# Fitting a minibinder to dihydrofolate reductase

On Bacillus subtilis dihydrofolate reductase, helices and loops frame a patch of leucine, isoleucine and phenylalanine side chains, with charged residues around its rim. A 63-residue minibinder covered this surface, mostly with its second helix. All structures and binding changes here were computed, not measured.

Target sequence: MISFIFAMDANRLIGKDNDLPWHLPNDLAYFKKITSGHSIIMGRKTFESIGRPLPNRKNIVVTSAPDSEFQGCTVVSSLKDVLDICSGPEECFVIGGAQLYTDLFPYADRLYMTKIHHEFEGDRHFPEFDESNWKLVSSEQGTKDEKNPYDYEFLMYEKKNSSKAGGF

Starting binder: MLLEEKYGFLREAYEEFERTGDKKAGIKALRRIFFNMVQETDSPEDVDKLNEAVEAYVARVRQ

Co-folded model of the target and the binder:
Amino acid sequence: MISFIFAMDANRLIGKDNDLPWHLPNDLAYFKKITSGHSIIMGRKTFESIGRPLPNRKNIVVTSAPDSEFQGCTVVSSLKDVLDICSGPEECFVIGGAQLYTDLFPYADRLYMTKIHHEFEGDRHFPEFDESNWKLVSSEQGTKDEKNPYDYEFLMYEKKNSSKAGGF
Amino acid sequence: MLLEEKYGFLREAYEEFERTGDKKAGIKALRRIFFNMVQETDSPEDVDKLNEAVEAYVARVRQ
């Protein structure tokens, strides 16, 4: 089972200069809560941004140029390997970057979306998708405070049964 | 007493800024450290203390 987890602004922005253009500690805590105990799947640049394997999660890095810098990770070189690893009922979380979201989106079963109601400057966007293919399953209003100075929501979507693009 | 002495976890961000003189790179390194510490702790009070230390450091390097 493949789940996506990401935060985006009002214009689907997900990054700037291999970093987040916002500081939103409550979203980082949410990310930890949702992904802990699961496999996480990331591209090389996303791993380099984190700088080390995340604890209590199976860290899978997708790269065509594997080397020794990925100690503590499972390294794969193809999306087929990701699909094979994630073929069971357990959730695998795609955590970025933008190209990996684009390439794996046809196989996504769930979207965990933090929607930030603000416009930031940046250079990476979540791919456009047809929301009519997705059912909103849960919505939670995030707490705005001095340390989390934006309006934001935690949304979870599930793919509708009528989506047969990946099956015969 | 410098804030770095109280919160040794900020050392990597401080060293990156001193090494490069690049405020943008220093802030990026600091956010990476904060992200990783949030991933390791189970205490909301510790997250609040970490956030206060990070904000103080960012204010210092943005002068």
């Amino acid at each position: 089972m493949i789940s996506f987890i990401f935060a985006m602004d009002a214009n689907r922005l997900i990054g700037k200069d291999n970093d987040l253009p916002w500081h939103l500690p409550n979203d980082l805590a949410y990310f930890k809560k949702i992904t802990s105990g699961h496999s996480i799947i990331m591209g090389r640049k996303t791993f380099e941004s984190i700088g080390r394997p995340l604890p209590n999660r199976k860290n899978i890095v997708v790269t065509s140029a594997p080397d020794s810098e990925f100690q503590g990770c499972t390294v794969v070189s193809s999306l087929k390997d990701v699909l094979d690893i994630c073929s069971g009922p357990e959730e695998c979380f795609v955590i970025g970057g933008a190209q990996l979201y684009t390439d794996l989106f046809p196989y996504a079963d769930r979207l965990y979306m933090t929607k930030i109601h603000h416009e930031f400057e940046g250079d990476r966007h979540f791919p456009e998708f047809d929301e009519s293919n997705w059912k909103l399953v849960s919505s939670e209003q995030g707490t705005k405070d001095e340390k989390n100075p934006y309006d934001y929501e935690f949304l979870m979507y599930e793919k509708k049964n009528s989506s047969k693009a990946g099956g015969f | 007493m410098l804030l770095e002495e109280k919160y040794g976890f900020l050392r990597e961000a401080y060293e990156e800024f001193e090494r490069t003189g690049d405020k943008k790179a220093g802030i990026k390194a600091l956010r990476r450290i904060f992200f990783n510490m949030v991933q390791e702790t189970d205490s909301p009070e510790d997250v609040d203390k970490l956030n206060e230390a990070v904000e103080a450091y960012v204010a210092r390097v943005r002068q």

Each trial made replacements in the binder, starting from the best design so far.

## Trial 1: F17->Y, N36->L

With F17->Y and N36->L, predicted binding improved, and both were kept. On helix 2, L36 gave up asparagine's hydrogen bond to the target's I50 backbone but still rested against target R52, whose long hydrocarbon stem may suit leucine. Position 17, on helix 1, had no lasting contact either way. Neither replacement was tested alone.

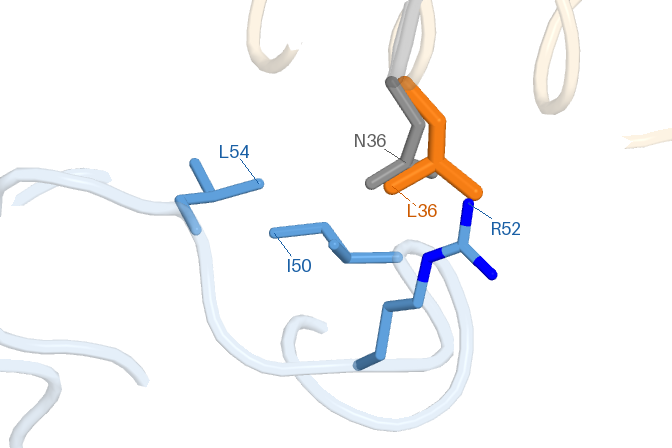
N36->L beside target I50, R52 and L54, with the old side chain gray, the new one orange and target residues blue. The close-ups each come from a single predicted structure, whose polar contacts are dashed; some don't hold up in repeat predictions, and the text doesn't count them.

## Trial 2: R31->L, N51->R

The prediction was that R31->L and N51->R greatly weakened binding, so both were dropped. Binder R31 had skimmed the target's L20–H23 loop, while N51, on helix 3, had hydrogen-bonded to target H23. No reliable pose emerged, though arginine may have been unwelcome near the target's positive K147.

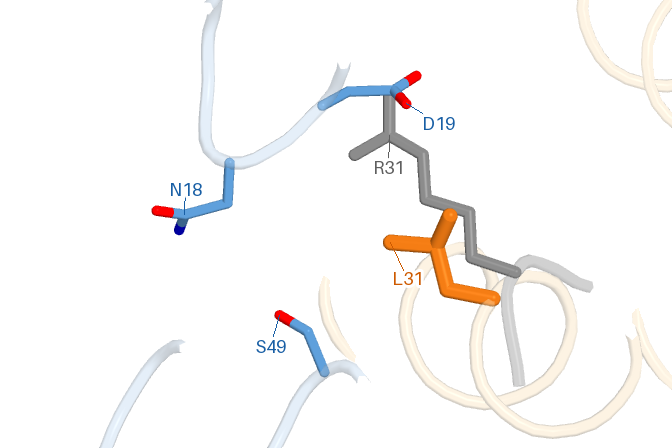
R31->L near target N18, D19 and S49, with the old binder laid onto the new pose.

## Trial 3: G8->Q, T41->S, P44->E, A59->S

G8->Q, T41->S, P44->E and A59->S left modelled affinity about the same and were not kept. Loop residue 41 hydrogen-bonded to target K32 through its own backbone, which serine preserved. The other three positions stayed out of steady contact.

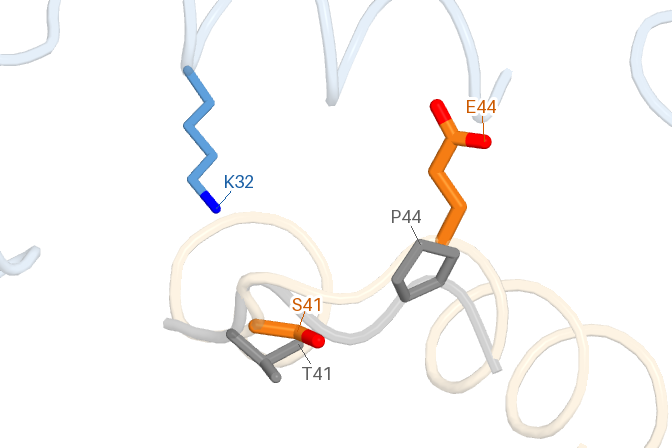
T41->S and P44->E, shown with target K32.

## Trial 4: Y14->F, G26->A, T41->S, V54->F

When the binder took on Y14->F, G26->A, T41->S and V54->F, predicted binding rose sharply, and all four were carried forward. On helix 3, F54 reached target H23, which valine had not. S41 kept its backbone bond, and binder R31 gained a salt bridge to target D19. Positions 14 and 26 made no steady contact, although alanine may have stiffened helix 2. The credit belonged to the group.

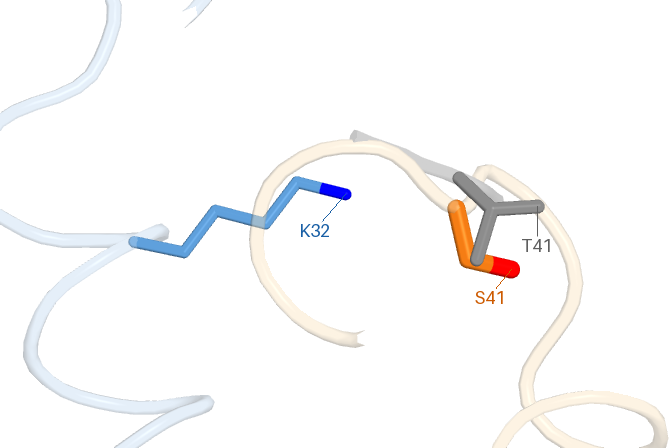
T41->S beside target K32.

## Trial 5: R32->M, L36->E

R32->M and L36->E were expected to leave binding roughly unchanged, and neither stayed. On helix 2, M32 leaned on target S49 as arginine had. E36 touched target I50 and turned the packing against target R52 into a salt bridge. Pulling charged groups away from water may have offset their attraction.

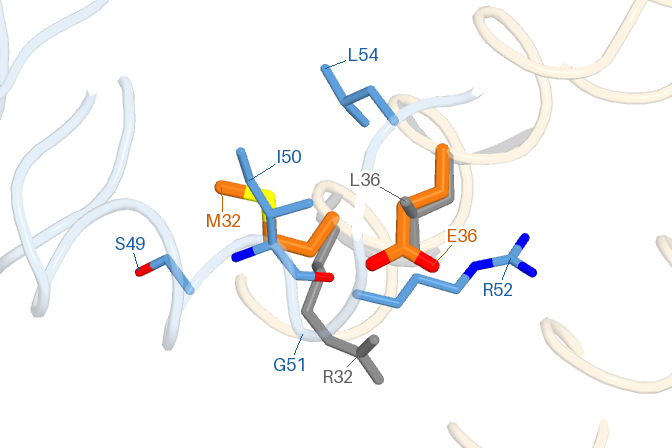
L36->E and R32->M with target S49, I50 and R52.

## Trial 6: F35->Y, E40->Q, D48->E, F54->N

F35->Y, E40->Q, D48->E and F54->N made for a far weaker predicted binder and were discarded. On helix 2, Y35 lost contact with target F31, perhaps because its hydroxyl suited the oily patch poorly, and neutral Q40 lost the salt bridge to target R52. On helix 3, E48 and N54 only grazed their former target partners, K147 and H23.

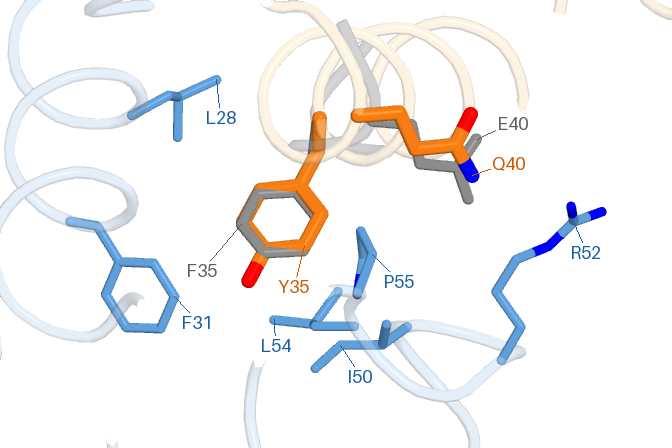
F35->Y and E40->Q among target L28, F31, I50, R52, L54 and P55.

## Trial 7: L2->S, S41->T, N51->D, E55->A

With L2->S, S41->T, N51->D and E55->A, computed binding fell steeply, and the set was rejected. T41 and D51 kept the hydrogen bonds to target K32 and H23, A55 shed only faint contacts, and position 2 had no steady ones. Binder D48 lost its salt bridge to target K147, but the contacts hardly explained so large a drop.

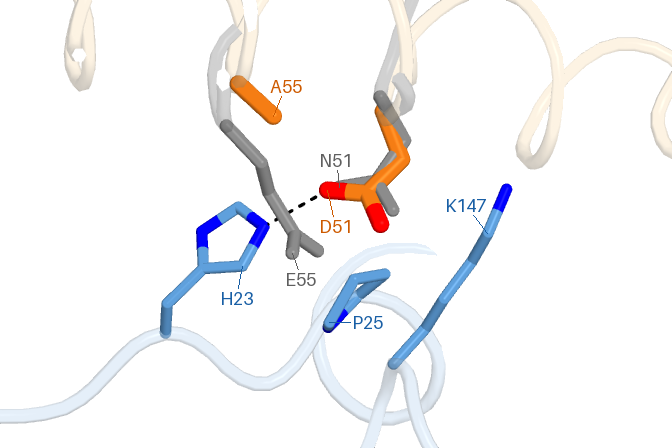
N51->D and E55->A near target H23, P25 and K147.

## Trial 8: E40->L, S41->E, D48->E, N51->W

The forecast for E40->L, S41->E, D48->E and N51->W was much weaker binding, so none stayed. Leucine removed the charge that had paired with target R52, and bulky tryptophan replaced a small hydrogen-bonding partner of target H23. Either could have hurt, but the new pose was too uncertain to tell.

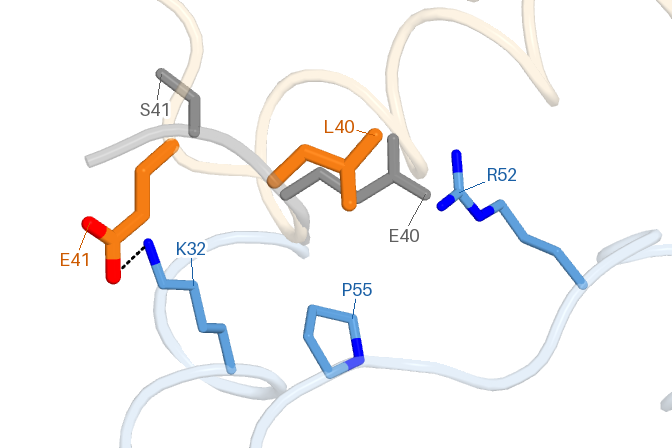
E40->L and S41->E with target K32, R52 and P55.

## Trial 9: K28->Q, F34->E, M37->E, Q39->Y

K28->Q, F34->E, M37->E and Q39->Y, all on helix 2, left the binder far weaker in the model and were dropped. F34 had covered target H23, P25 and L28, while Q39 had hydrogen-bonded to the target's L28 backbone and R57. Adding charge and bulk there plausibly spoiled the fit, though no dependable pose showed how.

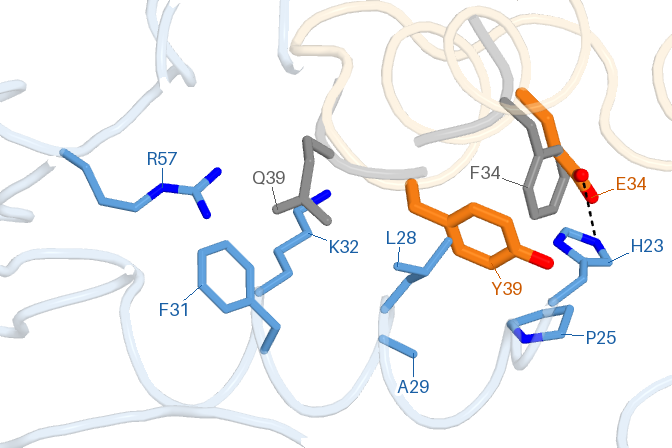
Q39->Y and F34->E among target H23, P25, L28, F31, K32 and R57.

## Trial 10: R31->G, F54->N

With R31->G and F54->N, predicted binding was roughly preserved, and the best design so far stood. Glycine lost the salt bridge to target D19 and the hydrogen bond to the target's L20 backbone, while N54 merely brushed target H23. These contacts were apparently dispensable, suggesting that F54 alone did not explain trial 4.

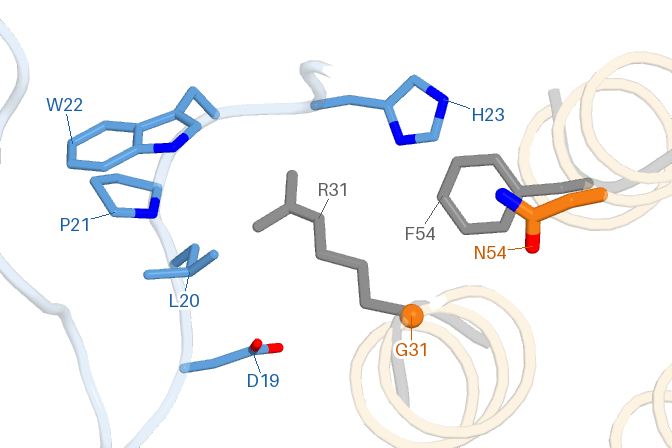
R31->G and F54->N along the target loop from D19 to H23.

## Trial 11: N51->D, E55->A

The expectation was that N51->D and E55->A left binding about level, and the pair was not kept. D51 held the hydrogen bond to target H23, and A55 lost only glancing contacts. Trial 7's drop therefore seemed to need L2->S, S41->T or both, possibly in combination with this pair.

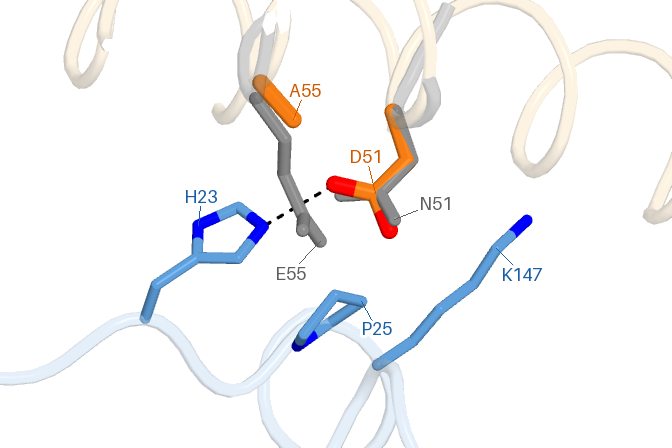
N51->D and E55->A beside target H23, P25 and K147.

## Trial 12: F14->Y, Y17->F, S41->L, E55->A

F14->Y, Y17->F, S41->L and E55->A lowered modelled affinity and were set aside. L41 retained the backbone bond to target K32. The two helix 1 reversions made no steady target contact but may have altered the binder's own packing. Binder K6 also came close to target R52, a possible repulsion.

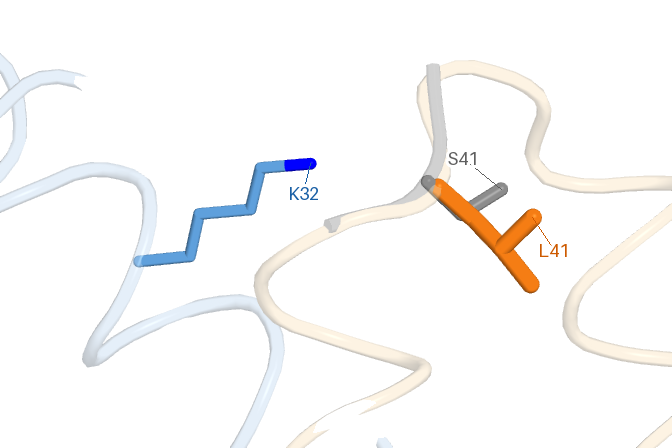
S41->L beside target K32.

## Trial 13: Q39->D, D42->Y, D48->Y, E55->D

Once the binder carried Q39->D, D42->Y, D48->Y and E55->D, predicted binding was severely impaired, and all were dropped. The pose was unreliable, but shorter aspartate probably could not span Q39's bonds to target L28 and R57. Nor could tyrosine replace D48's salt bridge to target K147.

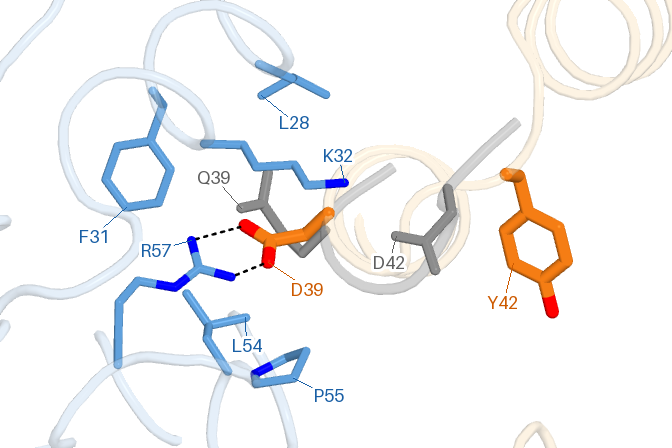
Q39->D and D42->Y among target L28, F31, K32, L54, P55 and R57.

## Trial 14: M37->Q, N51->D

M37->Q and N51->D were predicted to strengthen binding slightly, and both were kept. D51 retained the hydrogen bond to target H23 and took over the salt bridge to target K147 from binder D48. Q37 lost a faint contact with target R52. Since N51->D had brought no gain in trial 11's pairing, it could not be credited alone.

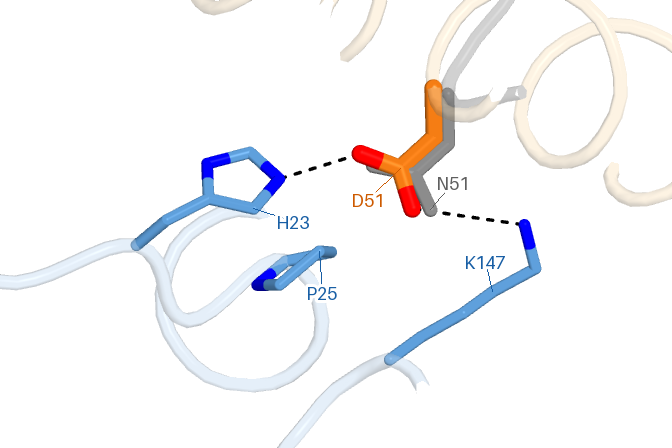
N51->D with target H23, P25 and K147.

## Trial 15: L10->R, E55->A

L10->R and E55->A sharply reduced computed affinity and were rejected. From helix 1, R10 made new hydrogen bonds to the target's I50 and G51 backbone. However, A55 lost contact with target H23, binder K24 lost its salt bridge to target D17, and binder R31 lost its bonds to the target backbone. Replacing a possibly buried leucine may have shifted the helices.

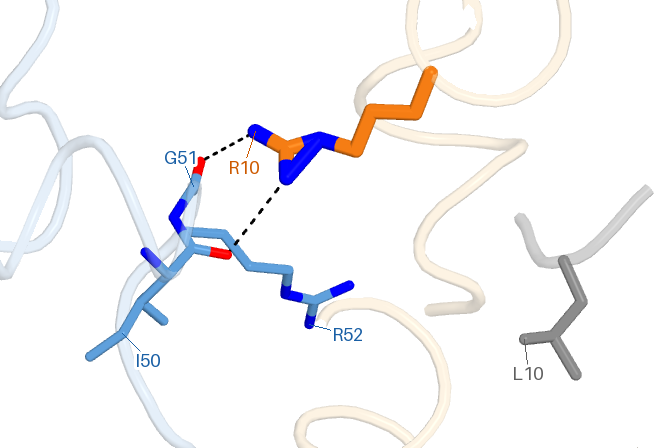
L10->R near target I50, G51 and R52, with the old binder laid onto the new pose.

## Trial 16: K24->N, F34->E

With K24->N and F34->E, expected binding was far weaker, and neither stayed. N24 lost the salt bridge to target D17. E34 gained a hydrogen bond to target H23 but lost contact with target P25, probably a poor trade for an aromatic ring on a largely nonpolar surface.

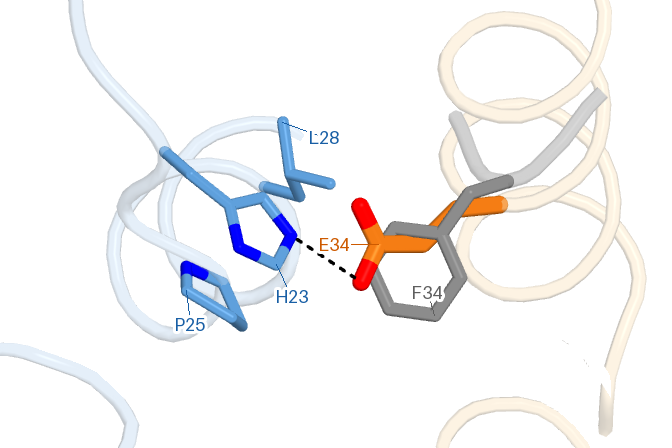
F34->E against target H23, P25 and L28.

## What this target wants

The best design came from trial 14 and was predicted to bind far better than the start. It carried Y14->F, F17->Y, G26->A, N36->L, M37->Q, T41->S, N51->D and V54->F.

Final binder: MLLEEKYGFLREAFEEYERTGDKKAAIKALRRIFFLQVQESDSPEDVDKLDEAFEAYVARVRQ

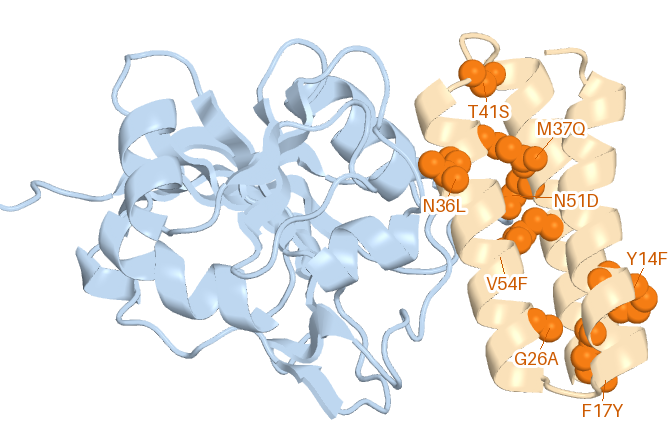
The final complex, with the target pale blue, the binder pale orange and side chains that differ from the start as orange spheres.

The predictions favor an interface carried by binder helix 2: nonpolar rings at 34 and 35 around target L28, and glutamine at 39 reaching the target's L28 backbone and R57. At the rim, they favor complementary charges, with binder K24 facing target D17 and binder E40 facing target R52. Binder position 51 suits a small hydrogen-bonding side chain, asparagine or aspartate, beside target H23.

Binder positions 31, 32, 36 and 54 appeared more forgiving, while F14, Y17 and A26 seemed worth keeping despite lying off the interface. The predictions argue against charge at binder positions 10 and 34, bulk at 51, and replacing Q39, though each warning rests on replacements made in groups.